Reshaping a nanobody for an ABM domain-containing protein

The target, an ABM domain-containing protein from Thermodesulfobacteriota: MLILIAKFRTKPERRKQMMEMSRGMLEPSRGEEGCIVYEFLRDPFDPDSFTFYEKWRSRKDLDLHFEMPHFKEFEKTFPDMIDGPESVVAYEVSGESVIA

The starting nanobody: QVQLVESGGGSVQAGGSLRLSCAASGRTVSDLAMAWFRQAPGKERENVAVIHRIRTSPYYAESVKGRFTISRDNAKNTVYLQMNSLKPEDTAVYYCAATDLNGWFLLKPEWYDYWGQGTQVTVSS

Predicted complex (target, then binder):
């Protein structure tokens, strides 16, 4: 099981477009068989700071996600909308438990 | 600390093929995001392909999709660019680049810390 955290800043003039495009990723990504969690988050105090929080069944399923049409559409415009490089880290997890 | 040396450039007729090599030293290529950029005369340096740390499928610029393939040989600490069906518009100096960053795309030259000196590719009609 993998947790993927992607963080990026958007150019202020592209914020609305980034939000619309990123919202459009949610349903198609959640529909993928190997997707456990797929969330798009904002910093409430920095309107240009965004996070994708993702949980994937396996590394193979994450790799399939990068080949999906919705990811390919995201890839066409995302790089032109960011201010600085994106940061994407995957954490391999051995397990989880519910605490609260 | 990372040195990159390109090779394999040259002149070829349109429709031909070339394979560029980027030999790395100082760091293991599997620990880096590696990319090919190119610069034609009078144009800005543009991304051609990226092989990332986080994803297994490489990124390709739209103009080269289906014709170019980036690959990594960890045993030789080398990255390759196989260029097929070459066109005159592919004529450029090709640069190998590397970065420590983790990202989905990493398409801008300013994100890359390590650069080779470049190799000329010339495609004639």
């Amino acid at each position: 099981m993998l947790i993927l955290i992607a963080k990026f800043r958007t150019k202020p003039e592209r914020r609305k477009q980034m939000m619309e495009m990123s919202r459009g990723m949610l349903e198609p990504s959640r529909g993928e068989e190997g997707c456990i969690v797929y969330e798009f988050l904002r910093d409430p105090f920095d309107p240009d700071s965004f996070t994708f929080y993702e949980k994937w069944r396996s590394r193979k399923d994450l790799d399939l996600h990068f080949e999906m049409p919705h990811f390919k559409e995201f890839e066409k415009t995302f790089p032109d909308m960011i201010d600085g490089p994106e940061s994407v880290v995957a954490y391999e997890v051995s397990g989880e438990s519910v605490i609260a | 600390q990372v040195q990159l040396v390109e090779s394999g450039g040259g002149s070829v007729q349109a429709g031909g093929s070339l394979r560029l090599s980027c030999a790395a030293s100082g760091r293991t290529v599997s620990d880096l995001a590696m990319a090919w950029f190119r610069q034609a005369p009078g144009k800005e340096r543009e991304n051609v392909a990226v092989i990332h740390r986080i994803r297994t499928s490489p990124y390709y610029a739209e103009s080269v999709k289906g014709r170019f393939t980036i690959s990594r040989d960890n045993a030789k600490n080398t990255v390759y660019l196989q260029m097929n069906s070459l066109k005159p518009e592919d004529t450029a100096v090709y640069y190998c680049a590397a970065t420590d960053l983790n990202g989905w795309f990493l398409l801008k030259p300013e994100w890359y810390d390590y650069w080779g000196q470049g190799t000329q590719v010339t495609v004639s009609s």

The site on the target spans a helical stretch from Arg59 to Asp80, a loop from Ile82 to Glu86 and nearby strands. Initially the nanobody's CDR2 loop lies against the helices, while CDR3 sets Trp104 and Phe105 among the target's phenylalanines. All structures and binding effects here are inferred by computation, not observed.

Residues are numbered sequentially along each chain, not by an antibody scheme. Each step makes swaps in the current lead, the best nanobody so far, and is judged against it.

Would binding suffer with Ile54→Phe and Tyr112→Phe? Ile54, in CDR2, rests on target Ala90 and hydrogen-bonds through its backbone to target Arg59; Tyr112, in CDR3, has no steady contact. Yes, binding is predicted to suffer. The variant has no reliable placement on the target, so contacts cannot explain why, and the starting design stays.

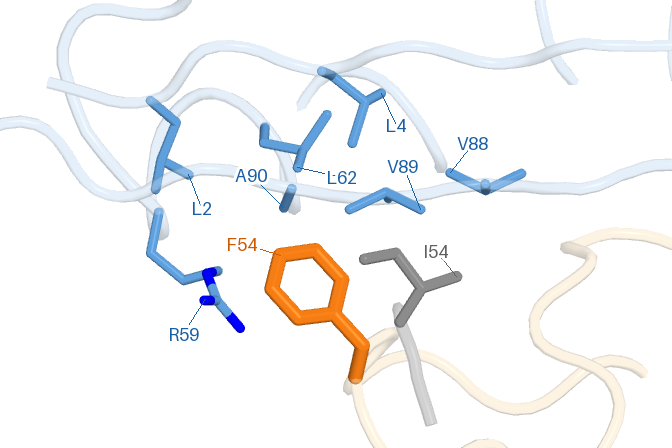
Ile54→Phe near target Arg59, Leu62 and Ala90, with the old side chain gray, the new one orange and target residues blue. Each close-up shows one of several predicted models, with close polar atoms joined by dashes; some don't hold up in repeat predictions, and the text doesn't count them.

What do Arg53→Gln, Thr56→Asn, Leu101→Val and Asn102→Val do to the interaction? In CDR2, Arg53 grazes target Arg59 and Thr56 hydrogen-bonds to target Asp63. In CDR3, Leu101 leans on target Pro85 and Asn102 pairs backbones with target Val88. The modelled interaction loosens greatly, leaving no convincing arrangement. Disturbing both loops at once may be too much.

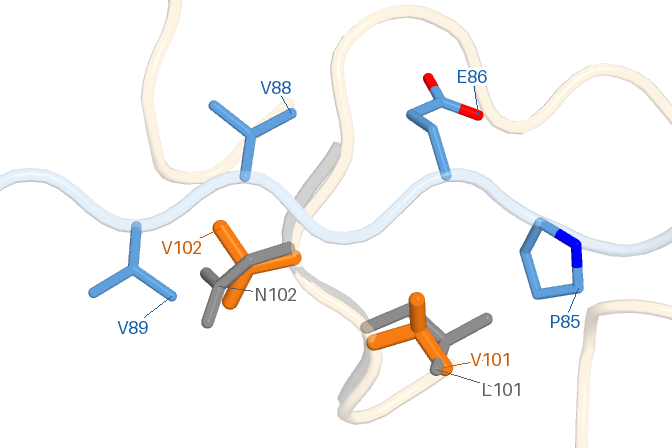
Asn102→Val and Leu101→Val beside target Pro85, Glu86 and Val88.

Are Ile54→Phe, Leu106→Ile, Leu107→Arg and Tyr112→Phe together enhancing, neutral or detrimental? Ile54 and Tyr112 sit as before. In CDR3, Leu106 makes a backbone hydrogen bond to target Glu86, and Leu107 lies on target Pro79. Enhancing, by prediction, and this becomes the current lead.

Arg107 keeps the Pro79 contact and hydrogen-bonds to the backbone of target Glu75 and Lys76, plausibly because arginine suits the exposed carbonyls at a helix end. Phe54 retains its backbone bond, while Ile106 and Phe112 have no steady contact. Nanobody Arg55, Phe105 and Trp111 gain packing, though Trp104 loses some and Asn102 loses its backbone bond. Since the swaps at 54 and 112 fared worse by themselves, the pair at 106 and 107 appears to make the difference.

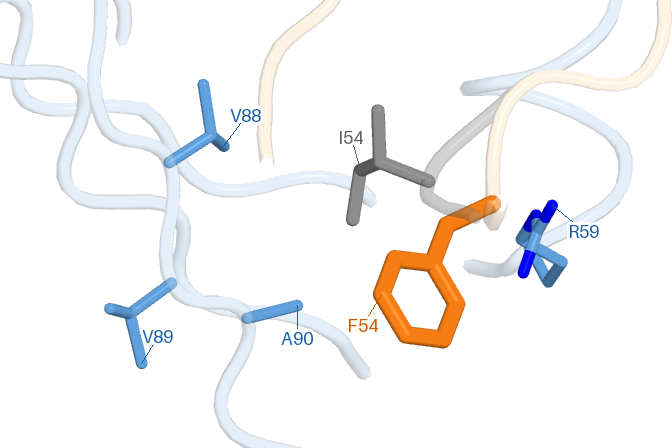
Ile54→Phe with target Arg59, Val88, Val89 and Ala90.

How does a variant with Ser57→Arg and Gly103→Asn compare with the current lead? Ser57, in CDR2, hydrogen-bonds to target Glu67, and Gly103, in CDR3, just brushes target Glu86 and Val88. It falls far short in predicted affinity, with no dependable fit. Glycine may allow a bend or close approach that a side chain obstructs, though the arginine could also matter.

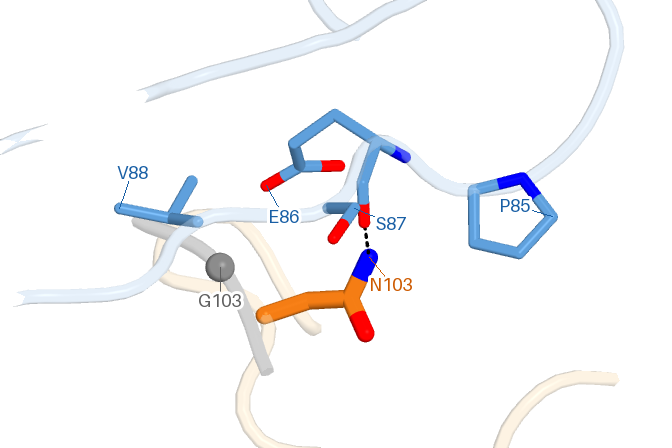
Gly103→Asn beside target Pro85 through Val88.

If Gly103→Pro and Phe105→Asn were made, would binding suffer? Gly103 lies near the target's Val88, and Phe105 nestles against its Phe71, Phe74, Glu75, Phe78, Pro79 and Glu86. Yes, predicted binding suffers badly, and no clear complex emerges. Proline restricts the backbone, and asparagine puts a small polar group in greasy surroundings; either could be responsible.

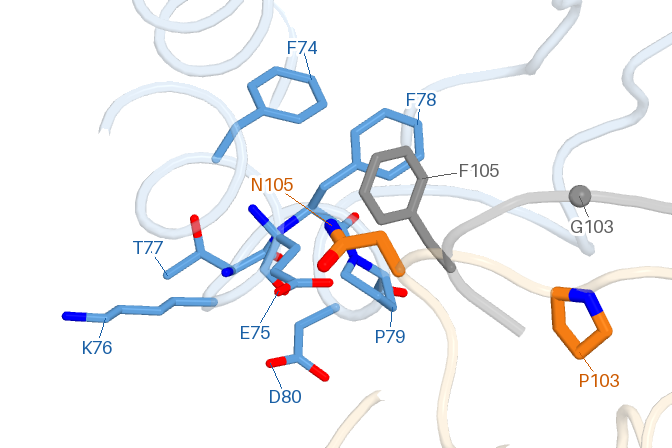
Phe105→Asn and Gly103→Pro laid onto the earlier design's pose, with target Phe74 through Asp80.

What happens to the interaction with Leu101→Arg and Arg107→Lys? Leu101 covers target Pro85, and Arg107 bonds to the target's helix end. It is computed to loosen sharply, with no trustworthy placement. Lysine keeps the charge but lacks arginine's broad hydrogen-bonding head, and a charge at 101 may be a poor partner for proline.

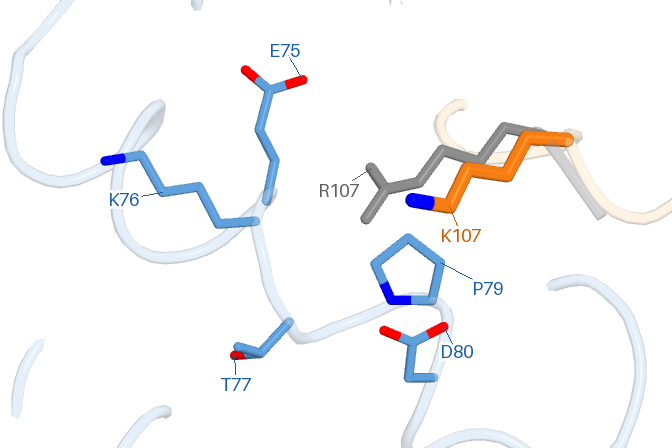
Arg107→Lys near target Glu75, Lys76, Pro79 and Asp80.

How would you classify Asp31→Glu in CDR1 with His52→Tyr in CDR2? Neither old residue touches the target steadily. The predicted effect is enhancing, and both swaps join the current lead. The new residues make no steady contact either, and nanobody Ser57 loses its bond to target Glu67. Contacts do not explain the gain; an effect on loop shape is one possibility.

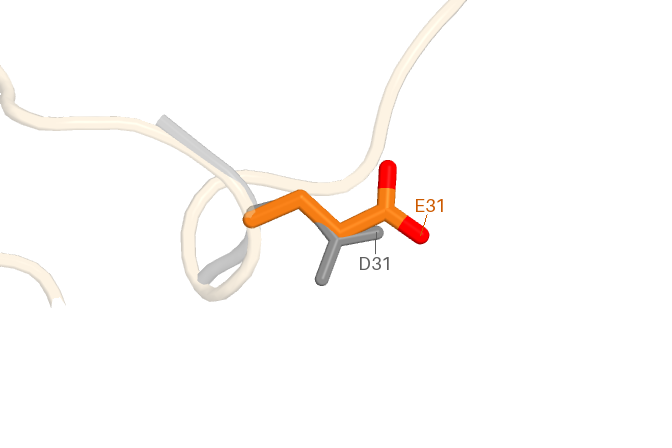
Asp31→Glu, with no target residue close enough to be drawn.

Where does affinity stand after Arg55→Lys, Ser57→Asn, Phe105→Asp and Arg107→Lys? Arg55, in CDR2, lies against target Phe66 and Phe71 and forms a salt bridge with target Glu75, despite the like charge of target Lys72 nearby. Ser57 now only skims the helices, Phe105 sits in the aromatic patch, and Arg107 holds the helix end. Predicted affinity falls far below the current lead's, without a settled fit. Aspartate among phenylalanines and beside target Glu75 looks especially costly, but its effect is not isolated.

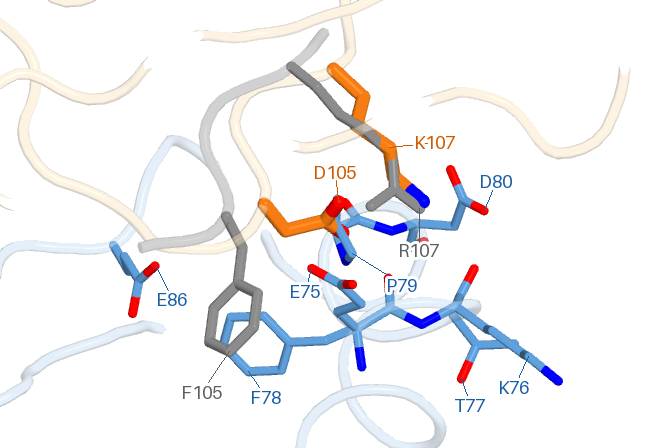
Phe105→Asp and Arg107→Lys laid onto the earlier design's pose, with target Glu75 through Asp80 and Glu86.

Would Arg55→Trp and Ser57→Arg hurt binding? Arg55 combines aromatic packing with its salt bridge, while Ser57 lightly touches target Phe66, Glu67 and Lys72. Yes, modelled binding is much weaker. Trp55 keeps only the contact with target Phe66, and Arg57 merely grazes Glu67. Nanobody Tyr59 and Arg107 also let go of target Glu75, and Trp104 leaves target Val88. Losing the hold around Glu75 probably outweighs anything a larger ring offers.

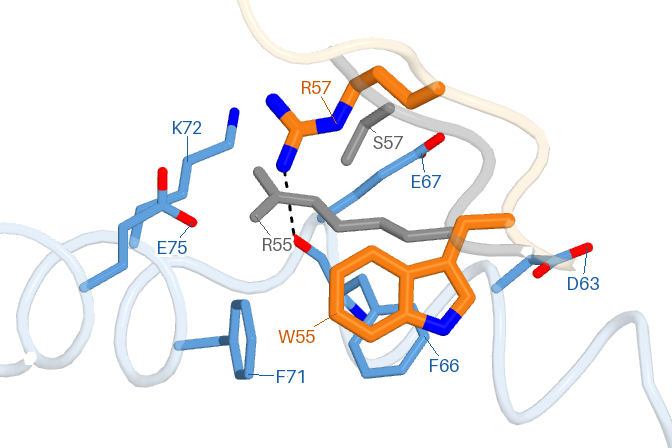
Arg55→Trp and Ser57→Arg near target Phe66, Glu67, Phe71 and Glu75.

What do Ser57→Asp and Tyr59→Met do to the interaction? Both are in CDR2, where Ser57 sits near target Glu67 and Tyr59 rests against target Glu75. The predicted interaction loosens greatly, and the placement becomes uncertain. Aspartate may be repelled by Glu67, and methionine lacks tyrosine's flat face.

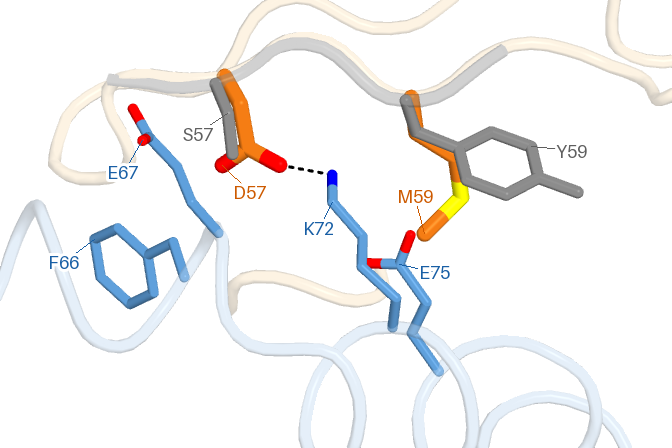
Ser57→Asp and Tyr59→Met with target Phe66, Glu67, Lys72 and Glu75.

Is the pair Leu101→Ile and Arg107→Ile enhancing, neutral or detrimental? Leu101 touches target Pro85; Arg107 touches target Pro79 and bonds to the backbone nearby. Strongly detrimental, in the model. Both isoleucines keep their proline contacts, but the hydrogen bonds to target Glu75 and Lys76 vanish. This suggests that packing alone is not enough at 107.

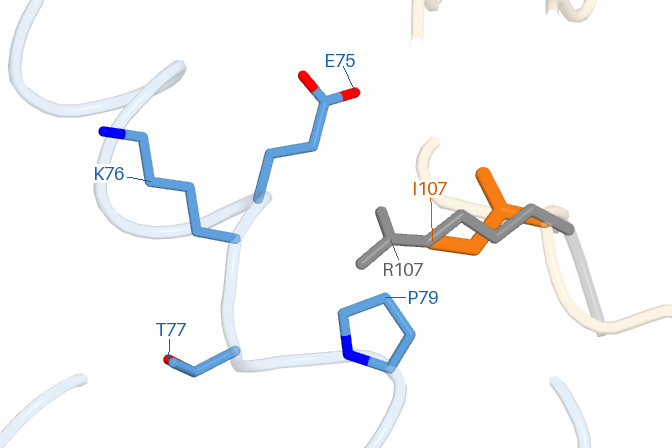
Arg107→Ile beside target Glu75, Lys76, Thr77 and Pro79.

How does a design with Phe54→Val, Arg55→Lys, Gly103→Arg and Trp111→Phe measure up? Phe54's backbone bonds to target Arg59, Arg55 pairs with target Glu75, and Gly103 skirts target Val88. Trp111, in CDR3, spreads over target Pro79, Ile82, Gly84 and Pro85. It is predicted to bind far less well than the current lead and finds no credible position. Three side chains shrink while a bulky one replaces glycine, so no single cause stands out.

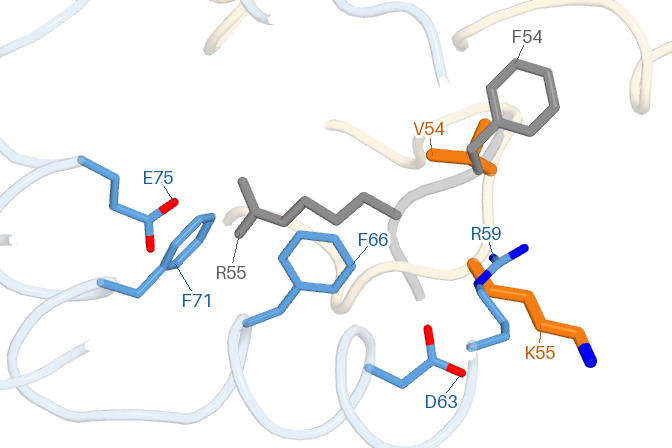
Arg55→Lys and Phe54→Val laid onto the earlier design's pose, with target Arg59, Phe66, Phe71 and Glu75.

Would binding suffer under Asn102→Tyr and Lys108→Tyr? Asn102 now hardly reaches target Val88. Lys108, in CDR3, meets target Pro79 and forms a salt bridge with target Asp80, though target Lys11 is close. Yes, computed binding suffers heavily, with no reliable arrangement. Tyrosine cannot supply the charge that pairs with Asp80, a likely part of the cost.

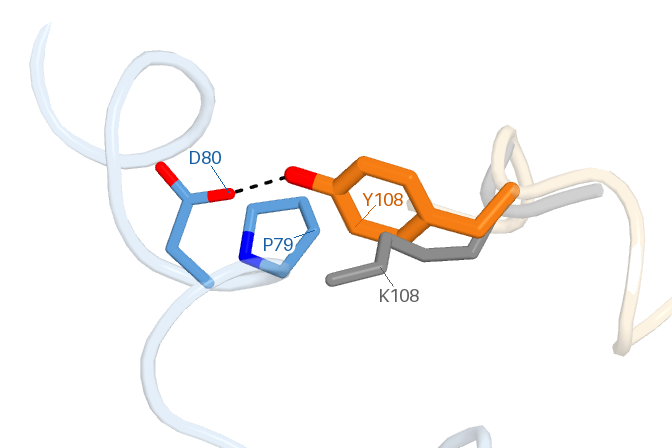
Lys108→Tyr near target Pro79 and Asp80.

What is the effect of combining Arg55→Trp with Gly103→Asn? Arg55 bridges to target Glu75, and Gly103 lies beside target Glu86 and Val88. The interaction is expected to loosen greatly, and no clear fit remains. The salt bridge is forfeited, but Trp55 kept a recognizable placement when paired with Arg57, so Asn103 may add trouble of its own.

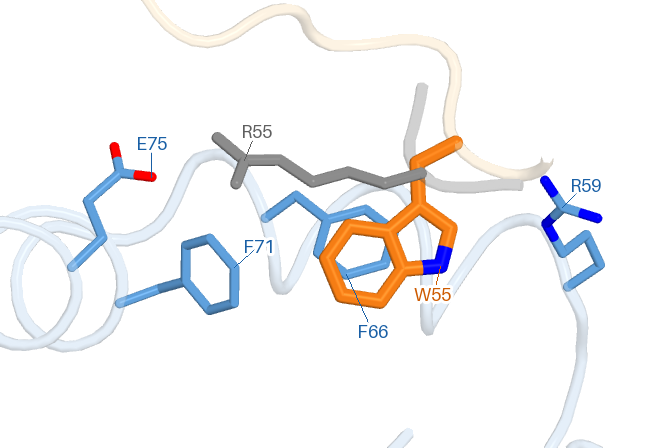
Arg55→Trp laid onto the earlier design's pose, with target Arg59, Phe66, Phe71 and Glu75.

Which class fits Gly103→Asn with Trp111→Tyr: enhancing, neutral or detrimental? Gly103 sits at the edge of the target's strand, and Trp111 covers its loop around Gly84 and Pro85. Highly detrimental, as predicted, again without a convincing complex. Every variant replacing Gly103 shares this result, which casts suspicion there, although that swap never comes alone.

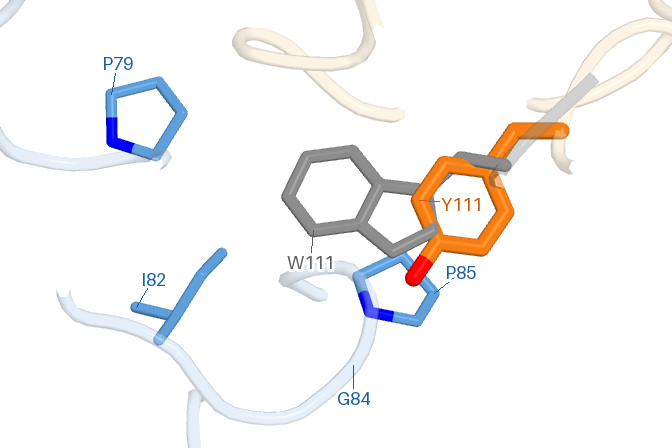
Trp111→Tyr with target Pro79, Ile82, Gly84 and Pro85.

How do Leu101→Ile and Asn102→Tyr compare with the current lead? Leu101 rests on target Pro85, and Asn102 brushes target Val88. The variant falls short in predicted affinity. Ile101 keeps the proline contact, while Tyr102 only skims target Glu86, Ser87 and Val88, apparently adding bulk without useful packing. The loss is milder than when these swaps accompanied Ile107 or Tyr108, hinting that Arg107 and Lys108 matter.

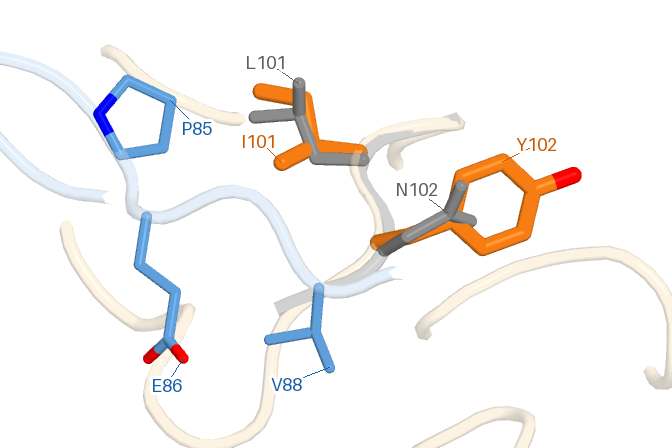
Asn102→Tyr and Leu101→Ile beside target Pro85, Glu86 and Val88.

If Trp104→Phe and Trp111→Arg were made, would binding suffer? Trp104 presses against target Phe66, Phe71 and Val88, with a backbone bond to target Glu86, and Trp111 lies over the target from Pro79 to Pro85. No, binding is predicted to improve, and both swaps are kept.

Phe104 gives up target Phe71 but reaches Leu4, retaining its other contacts. Arg111 stays on target Gly84 and Pro85 and adds a hydrogen bond to Gly84's backbone. Nanobody Lys108 also no longer sits near target Lys11. A smaller ring may seat better and arginine may suit the exposed loop, but their contributions cannot be separated.

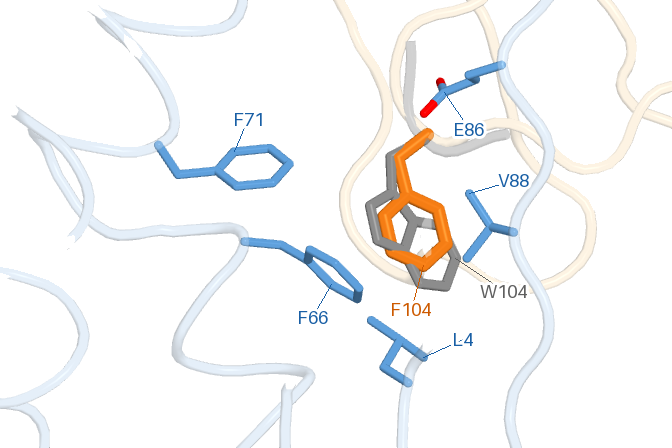
Trp104→Phe among target Leu4, Phe66, Phe71, Glu86 and Val88.

That design is the best overall, carrying Asp31→Glu, His52→Tyr, Ile54→Phe, Trp104→Phe, Leu106→Ile, Leu107→Arg, Trp111→Arg and Tyr112→Phe. It is predicted to bind far better than the start, through a confidently modelled interface.

The final nanobody: QVQLVESGGGSVQAGGSLRLSCAASGRTVSELAMAWFRQAPGKERENVAVIYRFRTSPYYAESVKGRFTISRDNAKNTVYLQMNSLKPEDTAVYYCAATDLNGFFIRKPERFDYWGQGTQVTVSS

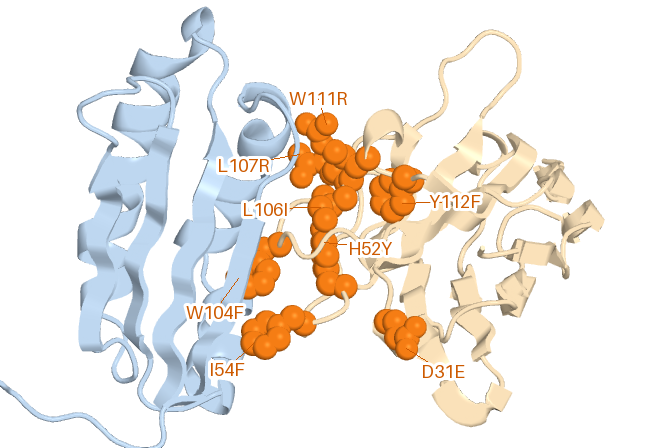
The final complex, with the target pale blue, the nanobody pale orange and side chains that differ from the start as orange spheres.

So what does this target want from a binder? The predictions favor an aromatic center, with nanobody Phe104 against target Leu4, Phe66 and Val88, and Phe105 against target Phe71, Phe74 and Phe78. Around it they favor positive side chains with specific target partners: Arg55 for Glu75, Lys108 for Asp80, and Arg107 and Arg111 for exposed backbone. In support, nanobody Phe54 lies on target Arg59, Leu62 and Ala90, while Thr56 meets target Asp63, Tyr59 meets Glu75 and Leu101 meets Pro85.

The predictions disfavor replacing Gly103, putting polar residues at 105, charging position 57, adding bulk at 102, or giving up the side chains at 55, 107 and 108. Because every swap came with others, these preferences are inferences from combinations.